# Designing a minibinder against a photolyase-like protein

The target is a deoxyribodipyrimidine photo-lyase-like protein from Pseudomonadota, possibly a single domain of it. Its site combines a strand near the N terminus, the loop that follows, and nearby helices rich in aromatic and aliphatic side chains.

Target sequence: MKEAFLILGNQLFDKKYLSSFKKNSIFFMQEDMGLCTYFKHHKQKIYYFLGCMREYREYLKKNNFNITYIDLEKNIKEFKDYFEGLYFFIKKII

Starting binder, 83 residues: SRAEELARLMQSQEVMLEFFKKLLEVYKKLGKISEKKVQEALEKIKRALKSGEDGTVEVSADNSVLVIVMGSDGSFNIVLRFN

A model of the two together, with the target as the first chain:
């Protein structure tokens, strides 16, 4: 059985919450400009979320979580939206 | 004001429901869930969002499970399982 834990930029939990999922999950994060229509109107808020996600990524990497992270450059270049990136991630792991 | 807070809450729920609808469409495109089960799952998720109670919502499909763990503060996490 394959398991993926989705981490969203507006749902950055206390990292201790993740410990029960660490052994069995691949953690998935993706930077995406169009995930929420609200982000299209406020570039400063999008910049804030990207920074928080990147700090969260570094914590997970340092603590040996199995993480797949799609950065903004790859997202813009390869996928039309968050869900296309997610689709190909799932196809790769199943 | 209370009216402004209510408007923000309803708008947040609509955005989250749209996100879950698109997530279920990914499952459908992968062949993991039927259109009928998508509609059933959305109604389950909608009820959970409206209740505001913490807990776990499981959406079972043929060879997969979508698990939504919701907190009383409106937070949630999403675990996708595949066979």
């Amino acid at each position: 059985m394959k398991e993926a834990f989705l981490i969203l930029g507006n749902q950055l939990f206390d990292k201790k919450y993740l410990s029960s999922f660490k052994k069995n999950s691949i953690f998935f994060m993706q930077e995406d400009m169009g995930l929420c229509t609200y982000f299209k109107h406020h570039k400063q808020k999008i910049y804030y979320f990207l920074g928080c996600m990147r700090e969260y990524r570094e914590y997970l990497k340092k603590n040996n979580f199995n993480i797949t992270y799609i950065d903004l450059e790859k997202n813009i270049k390869e996928f039309k939206d968050y869900f296309e990136g997610l689709y190909f991630f799932i196809k790769k792991i199943i | 004001s209370r009216a402004e807070e209510l408007a923000r809450l309803m708008q947040s729920q609509e955005v989250m429901l749209e996100f879950f609808k698109k997530l279920l469409e990914v499952y459908k495109k992968l062949g993991k869930i039927s259109e009928k089960k998508v509609q059933e799952a959305l109604e389950k998720i909608k009820r959970a969002l409206k209740s505001g109670e913490d807990g776990t919502v499981e959406v079972s499909a043929d060879n997969s499970v979508l698990v939504i763990v919701m907190g009383s503060d409106g937070s949630f996490n999403i675990v996708l399982r595949f066979n």

At the start, the binder's third strand pairs with the target's K2, A4 and L6, while its second helix lies against target residues including F83 and Y87. All structures and binding changes here are computational predictions, not observations.

Every substitution is in the binder, and each design is compared with the incumbent, the best design so far.

## V69→L and N83→I

What comes of a longer side chain in the second strand and a nonpolar C terminus?

Predicted binding is about the same, so the starting design remains the incumbent. L69 only grazes the target's F21, and I83 gives up a faint contact with target M1. Neither gains much purchase.

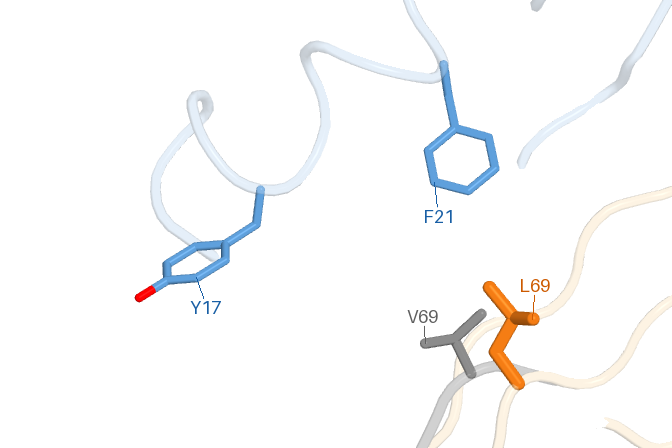
V69→L beside target Y17 and F21, with the old side chain gray, the new one orange and target residues blue. Only one of the repeated predictions is pictured each time, with dashes for its possible hydrogen bonds; the discussion ignores those that don't recur across predictions.

## F76→Y and N77→P

How does the pairing strand respond to an added hydroxyl and a proline?

There is little change in predicted binding, and neither is kept. Y76 loses the packing on target L8 and the backbone hydrogen bond to target Q11. P77 still meets target F13 but cannot hydrogen-bond to target Y17. Binder M16 picks up target F39, which may offset these losses.

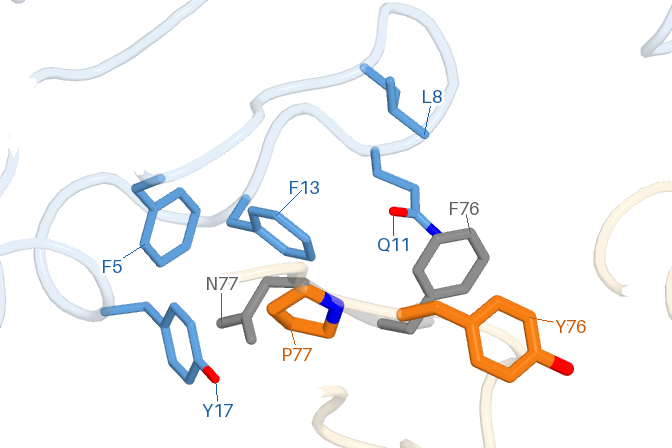
F76→Y and N77→P with target F5, L8, Q11, F13 and Y17.

## I78→K

What if lysine replaces an isoleucine midway along that strand?

Predicted binding is weaker, and the incumbent stays. K78 retains the backbone pairing and packing with target L6, and adds contact with target L8 and a hydrogen bond to target Q11. Binder F76, however, loses target L8. The likely cost is putting a charge among leucines, where one hydrogen bond may not repay the loss of surrounding water.

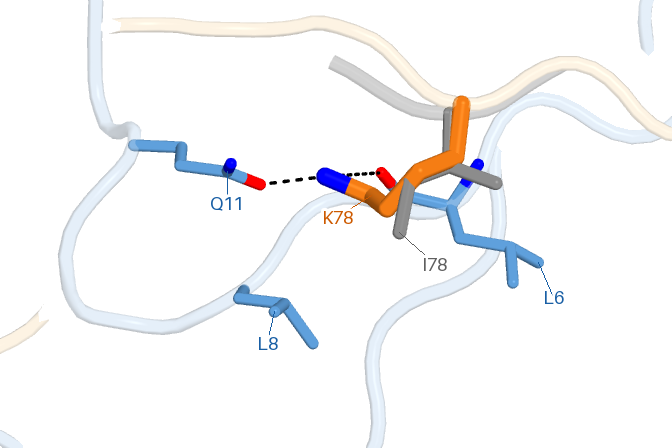
I78→K with target L6, L8 and Q11.

## L80→F

How does an aromatic ring fare two positions further along?

It makes predicted binding stronger, and this design becomes the incumbent. Like the leucine, F80 pairs with the backbone of target A4 and packs against target L6 and I90. Binder F82 now also reaches target I93. With the partners of position 80 unchanged, the larger ring probably fills the nonpolar space between the target's strand and helix more completely.

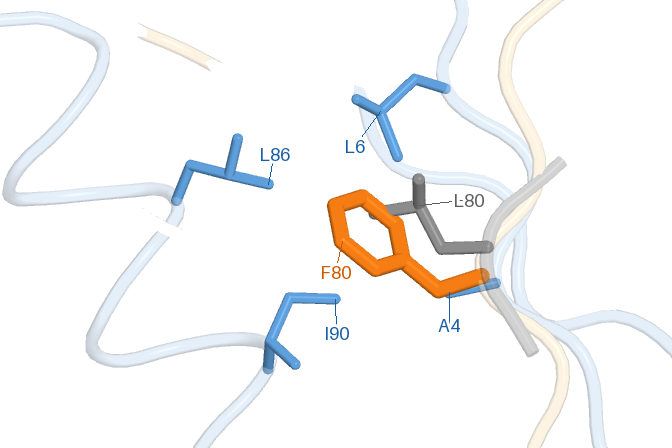
L80→F with target A4, L6, L86 and I90.

## M16→V and F19→S

What happens when two side chains on the second helix shrink?

Predicted binding is far weaker, and the pair is dropped. M16 lay against target F39, and F19 against target L8, L35 and F83. The variant cannot be placed reliably, so its contacts are unknown. A small, polar serine would plausibly leave the ring's hydrophobic site unfilled, though the valine may share the blame.

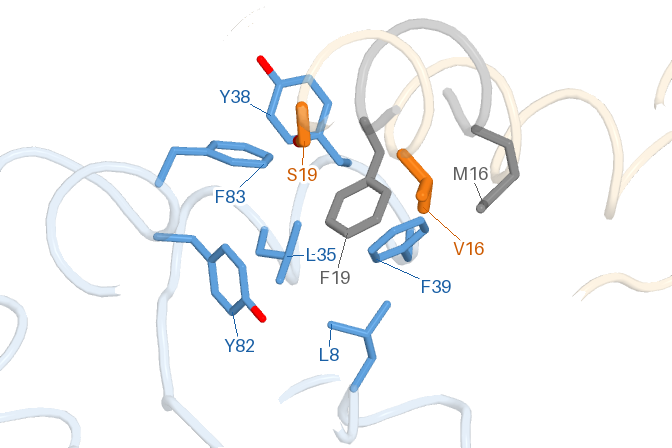
M16→V and F19→S laid onto the earlier design's pose, with target L8, L35, F39 and F83.

## R81→E and F82→Y

What follows from a charge reversal and a hydroxyl near the strand's end?

Predicted binding holds level, leaving the incumbent in place. R81's salt bridge with target E3 gives way to neighboring like charges. Y82 keeps its backbone pairing and target I93 and I94, trading target I90 for K2 and E3. The salt bridge appears dispensable here, perhaps because water screens it.

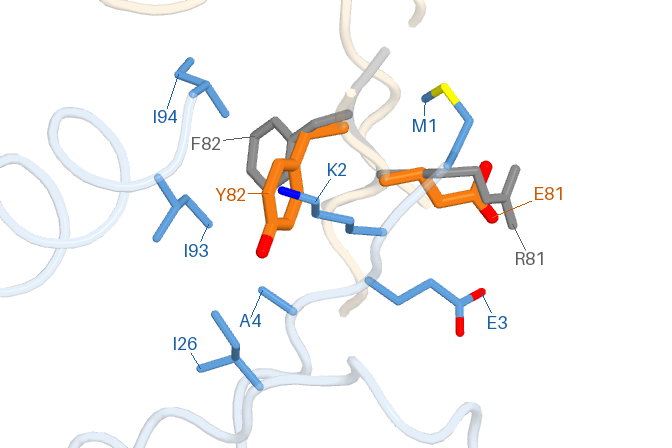
R81→E and F82→Y with target M1, K2, E3, I93 and I94.

## E18→R and K22→R

How do two arginines on the second helix compare?

The prediction for binding is essentially unchanged, and neither is adopted. R18 packs on target Y38, which the glutamate only brushed. R22 stays against target F83 and adds a salt bridge to target D81. Exposed ion pairs often gain little over contact with water, which may apply here.

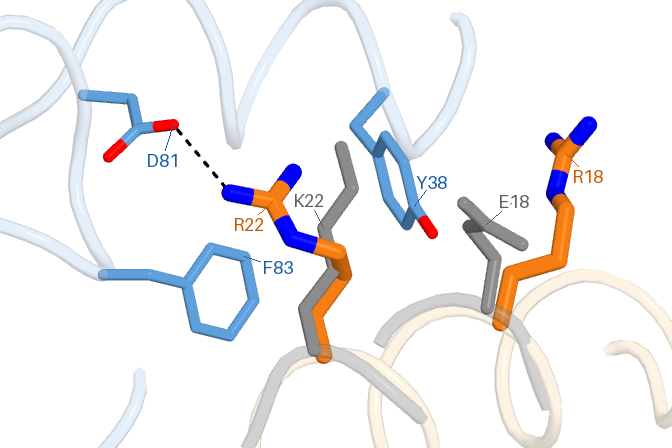
E18→R and K22→R with target Y38, D81 and F83.

## K22→R and F76→Y

What does that arginine at 22 do alongside tyrosine at 76?

Predicted binding matches the incumbent's, so both are set aside. R22 again bridges to target D81. Y76 preserves the phenylalanine's contacts with target L8 and Q11, suggesting that the proline caused the earlier loosening there.

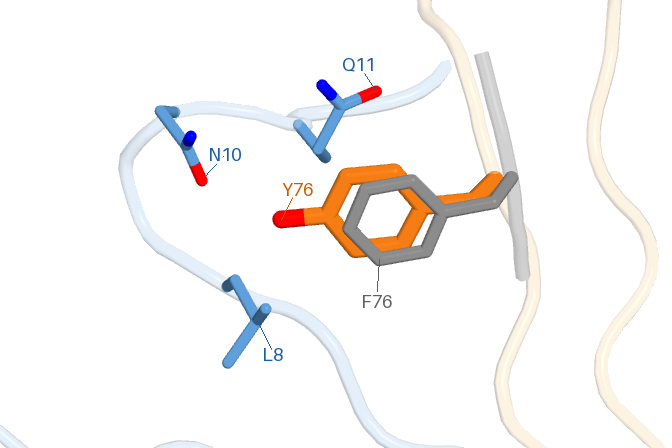
F76→Y with target L8, N10 and Q11.

## K29→R and G71→K

What is the effect of arginine further along the helix and lysine in the second strand?

The incumbent stands, with no real shift in predicted binding. R29 keeps the lysine's packing on target Y87 and forms a salt bridge with target E84, while binder F82 loses target I93. Position 71 makes no lasting target contact as either residue.

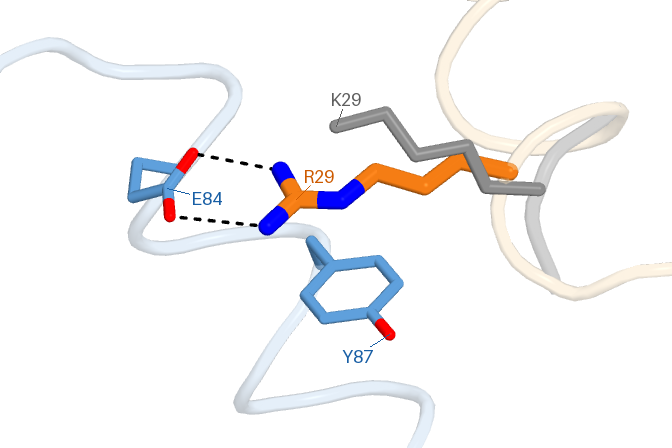
K29→R with target E84 and Y87.

## F19→N and F76→W

What if one phenylalanine turns polar while another grows?

The result is much weaker predicted binding, and both are discarded. N19 loses target L8 and L35 and only skims target F83. W76 retains the old contacts with target L8 and Q11, but the binder shifts, pulling its V15 off target Y38 and F39. Both designs that remove F19 fare badly, which points to that ring as an anchor, although neither changes it alone.

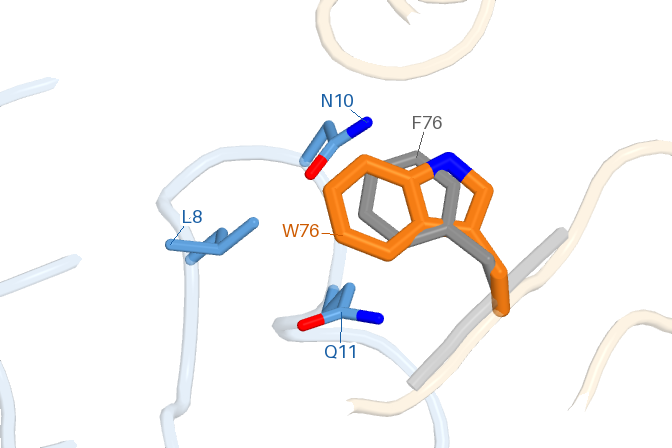
F76→W with target L8, N10 and Q11.

## F76→L and F82→Y

How does the strand fare with leucine at one end and tyrosine at the other?

Predicted binding is neither stronger nor weaker, and the incumbent remains. L76 loses target L8 but keeps the backbone hydrogen bond to target Q11. Y82 again gives up target I90 while touching K2 and E3. A ring at 76 seems optional.

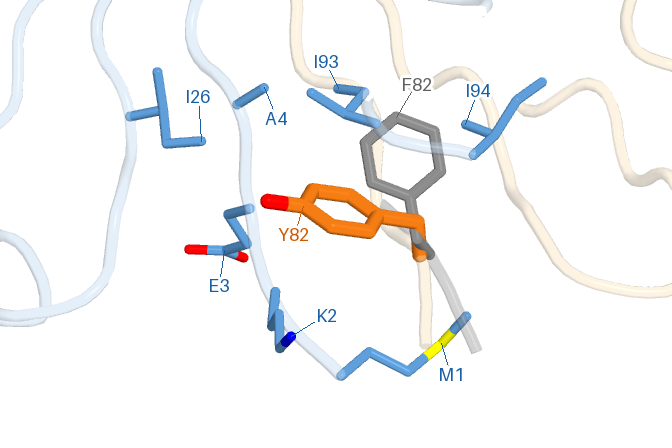
F82→Y with target K2, E3, I93 and I94.

## K29→Q and V79→A

What comes of removing a helix charge and trimming a strand side chain?

This leaves predicted binding about where it was, and neither carries forward. Q29 has only slight contact with target Y87, and A79 keeps target F5 while losing E3. The lost packing presumably contributes little.

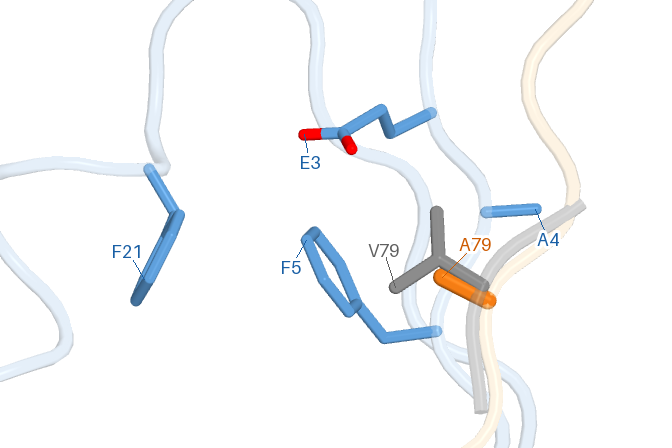
V79→A with target E3, A4, F5 and F21.

## L23→F and I78→L

What do a larger helix residue and a differently branched strand residue do together?

They give weaker predicted binding and are not kept. F23 packs on target L6 and L86, which the leucine only grazed, and L78 keeps the isoleucine's pairing and packing with target L6. Yet binder F80 loses target L6 while gaining I94, and binder F82 loses target I90. The new ring may crowd F80, or the strand may favor β-branched isoleucine; this pair cannot separate the two.

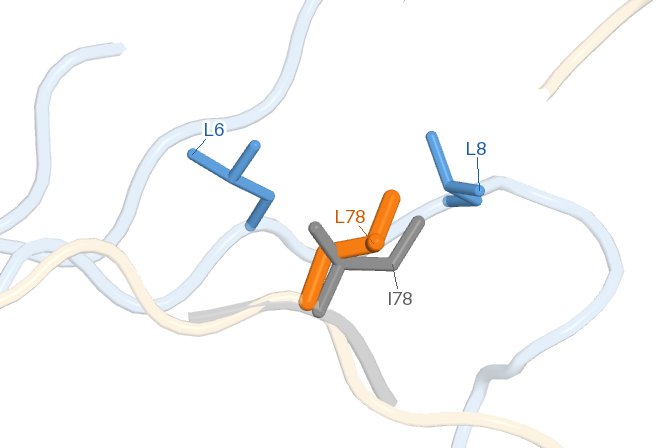
I78→L with target L6 and L8.

## F76→Y

What does this tyrosine do by itself?

Predicted binding scarcely moves, so F76 stays. Either ring packs on target L8 and Q11, with the same backbone hydrogen bond. The hydroxyl apparently finds no useful partner.

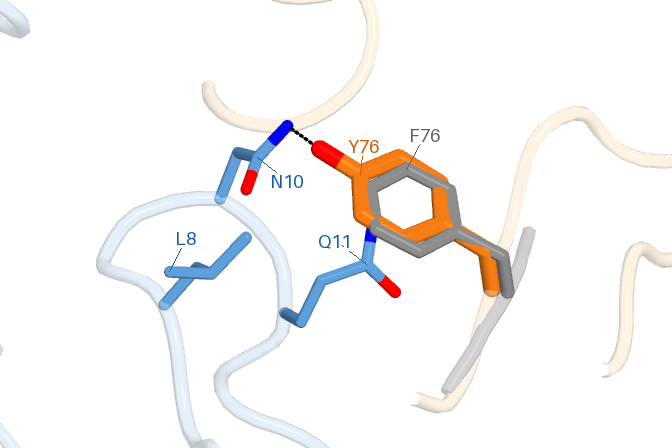
F76→Y with target L8, N10 and Q11.

## Q11→W and V26→M

How do tryptophan in a binder loop and methionine in the second helix fare?

Stronger predicted binding makes this the new incumbent, with both joining F80. The binder's Q11 had no stable contact, whereas W11 packs against target L8, N10 and F39. M26 keeps the valine's partners, target F83, L86 and Y87. The first helix also engages, with binder L6 on target F49 and C52 and binder A7 on target F13, although binder N77 loses its hydrogen bond to target Y17. The broader nonpolar interface probably explains the gain, but neither substitution can be credited alone.

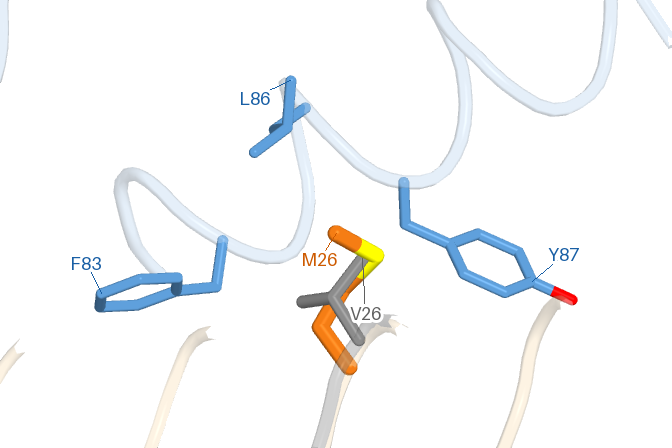
V26→M with target F83, L86 and Y87.

## V15→L and K22→R

What happens when leucine at 15 accompanies arginine at 22?

Binding is predicted to be much the same, and the incumbent holds. L15 keeps the valine's contact with target Y38 and reaches target K40. R22's salt bridge to target D81 returns, again without evident benefit.

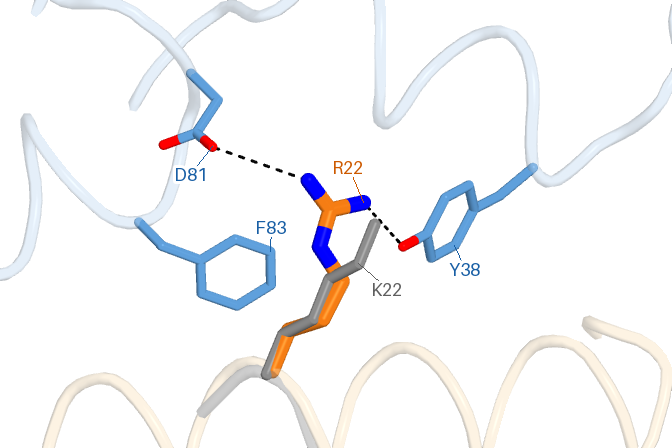
K22→R with target Y38, D81 and F83.

## V15→L and K29→R

And if the arginine sits at 29 instead?

No clear difference in predicted binding emerges, so neither is retained. L15 rests on target Y38 as the valine did. R29 stays on target Y87 and bridges to target E84, an ion pair that again seems to add little.

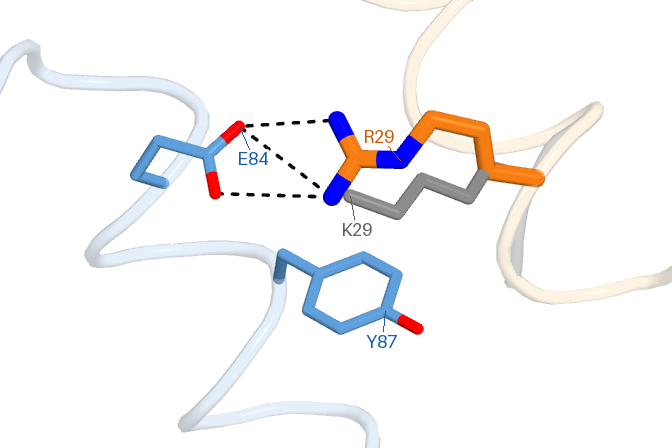
K29→R with target E84 and Y87.

## V15→L

What does the leucine do alone?

Predicted binding stays even, and V15 remains. Both side chains pack on target Y38, while binder F82 loses its packing on target K2. The extra carbon seems to bury little new surface.

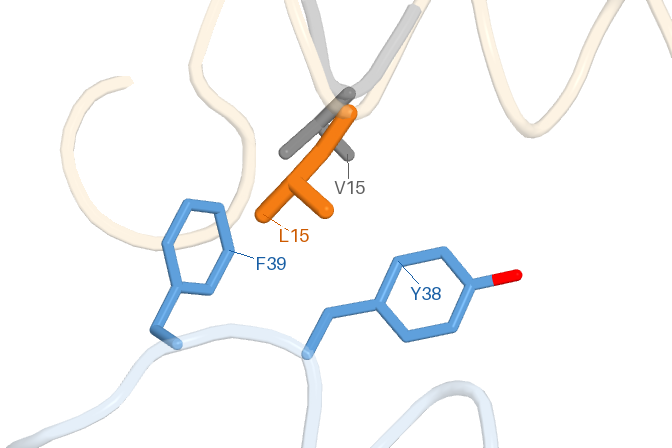
V15→L with target Y38 and F39.

## The resulting binder

The best design carries L80→F, Q11→W and V26→M. Its interface is modelled with confidence, and its predicted binding is far stronger than the starting design's.

Final sequence: SRAEELARLMWSQEVMLEFFKKLLEMYKKLGKISEKKVQEALEKIKRALKSGEDGTVEVSADNSVLVIVMGSDGSFNIVFRFN

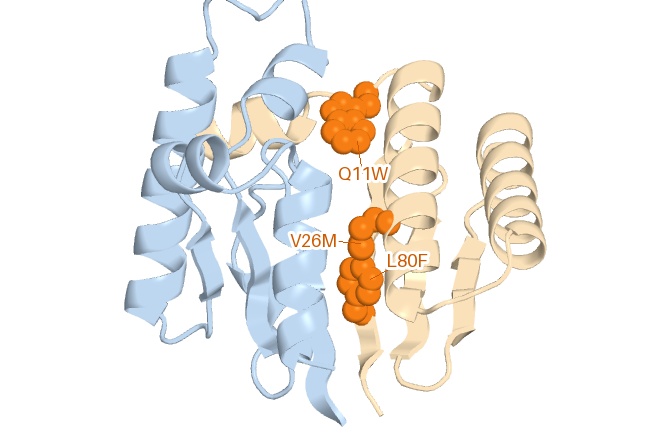
The final complex, with the target pale blue, the binder pale orange and side chains that differ from the start as orange spheres.

## What this target wants

The predictions favor backbone pairing of binder positions 78, 80 and 82 with target L6, A4 and K2, supported by nonpolar side chains: isoleucine at 78, phenylalanine at 80, and phenylalanine or tyrosine at 82. On the second helix they favor the F19 ring against target L8, L35 and F83. They also favor W11 and M26 as a pair, with tryptophan covering target L8, N10 and F39 and methionine meeting target F83, L86 and Y87.

Binder positions 15, 22, 29 and 76 tolerate conservative changes, and added salt bridges to target D81 or E84 bring no predicted gain. The predictions argue against lysine at 78, small polar residues at 19, and the combination of F23 with L78.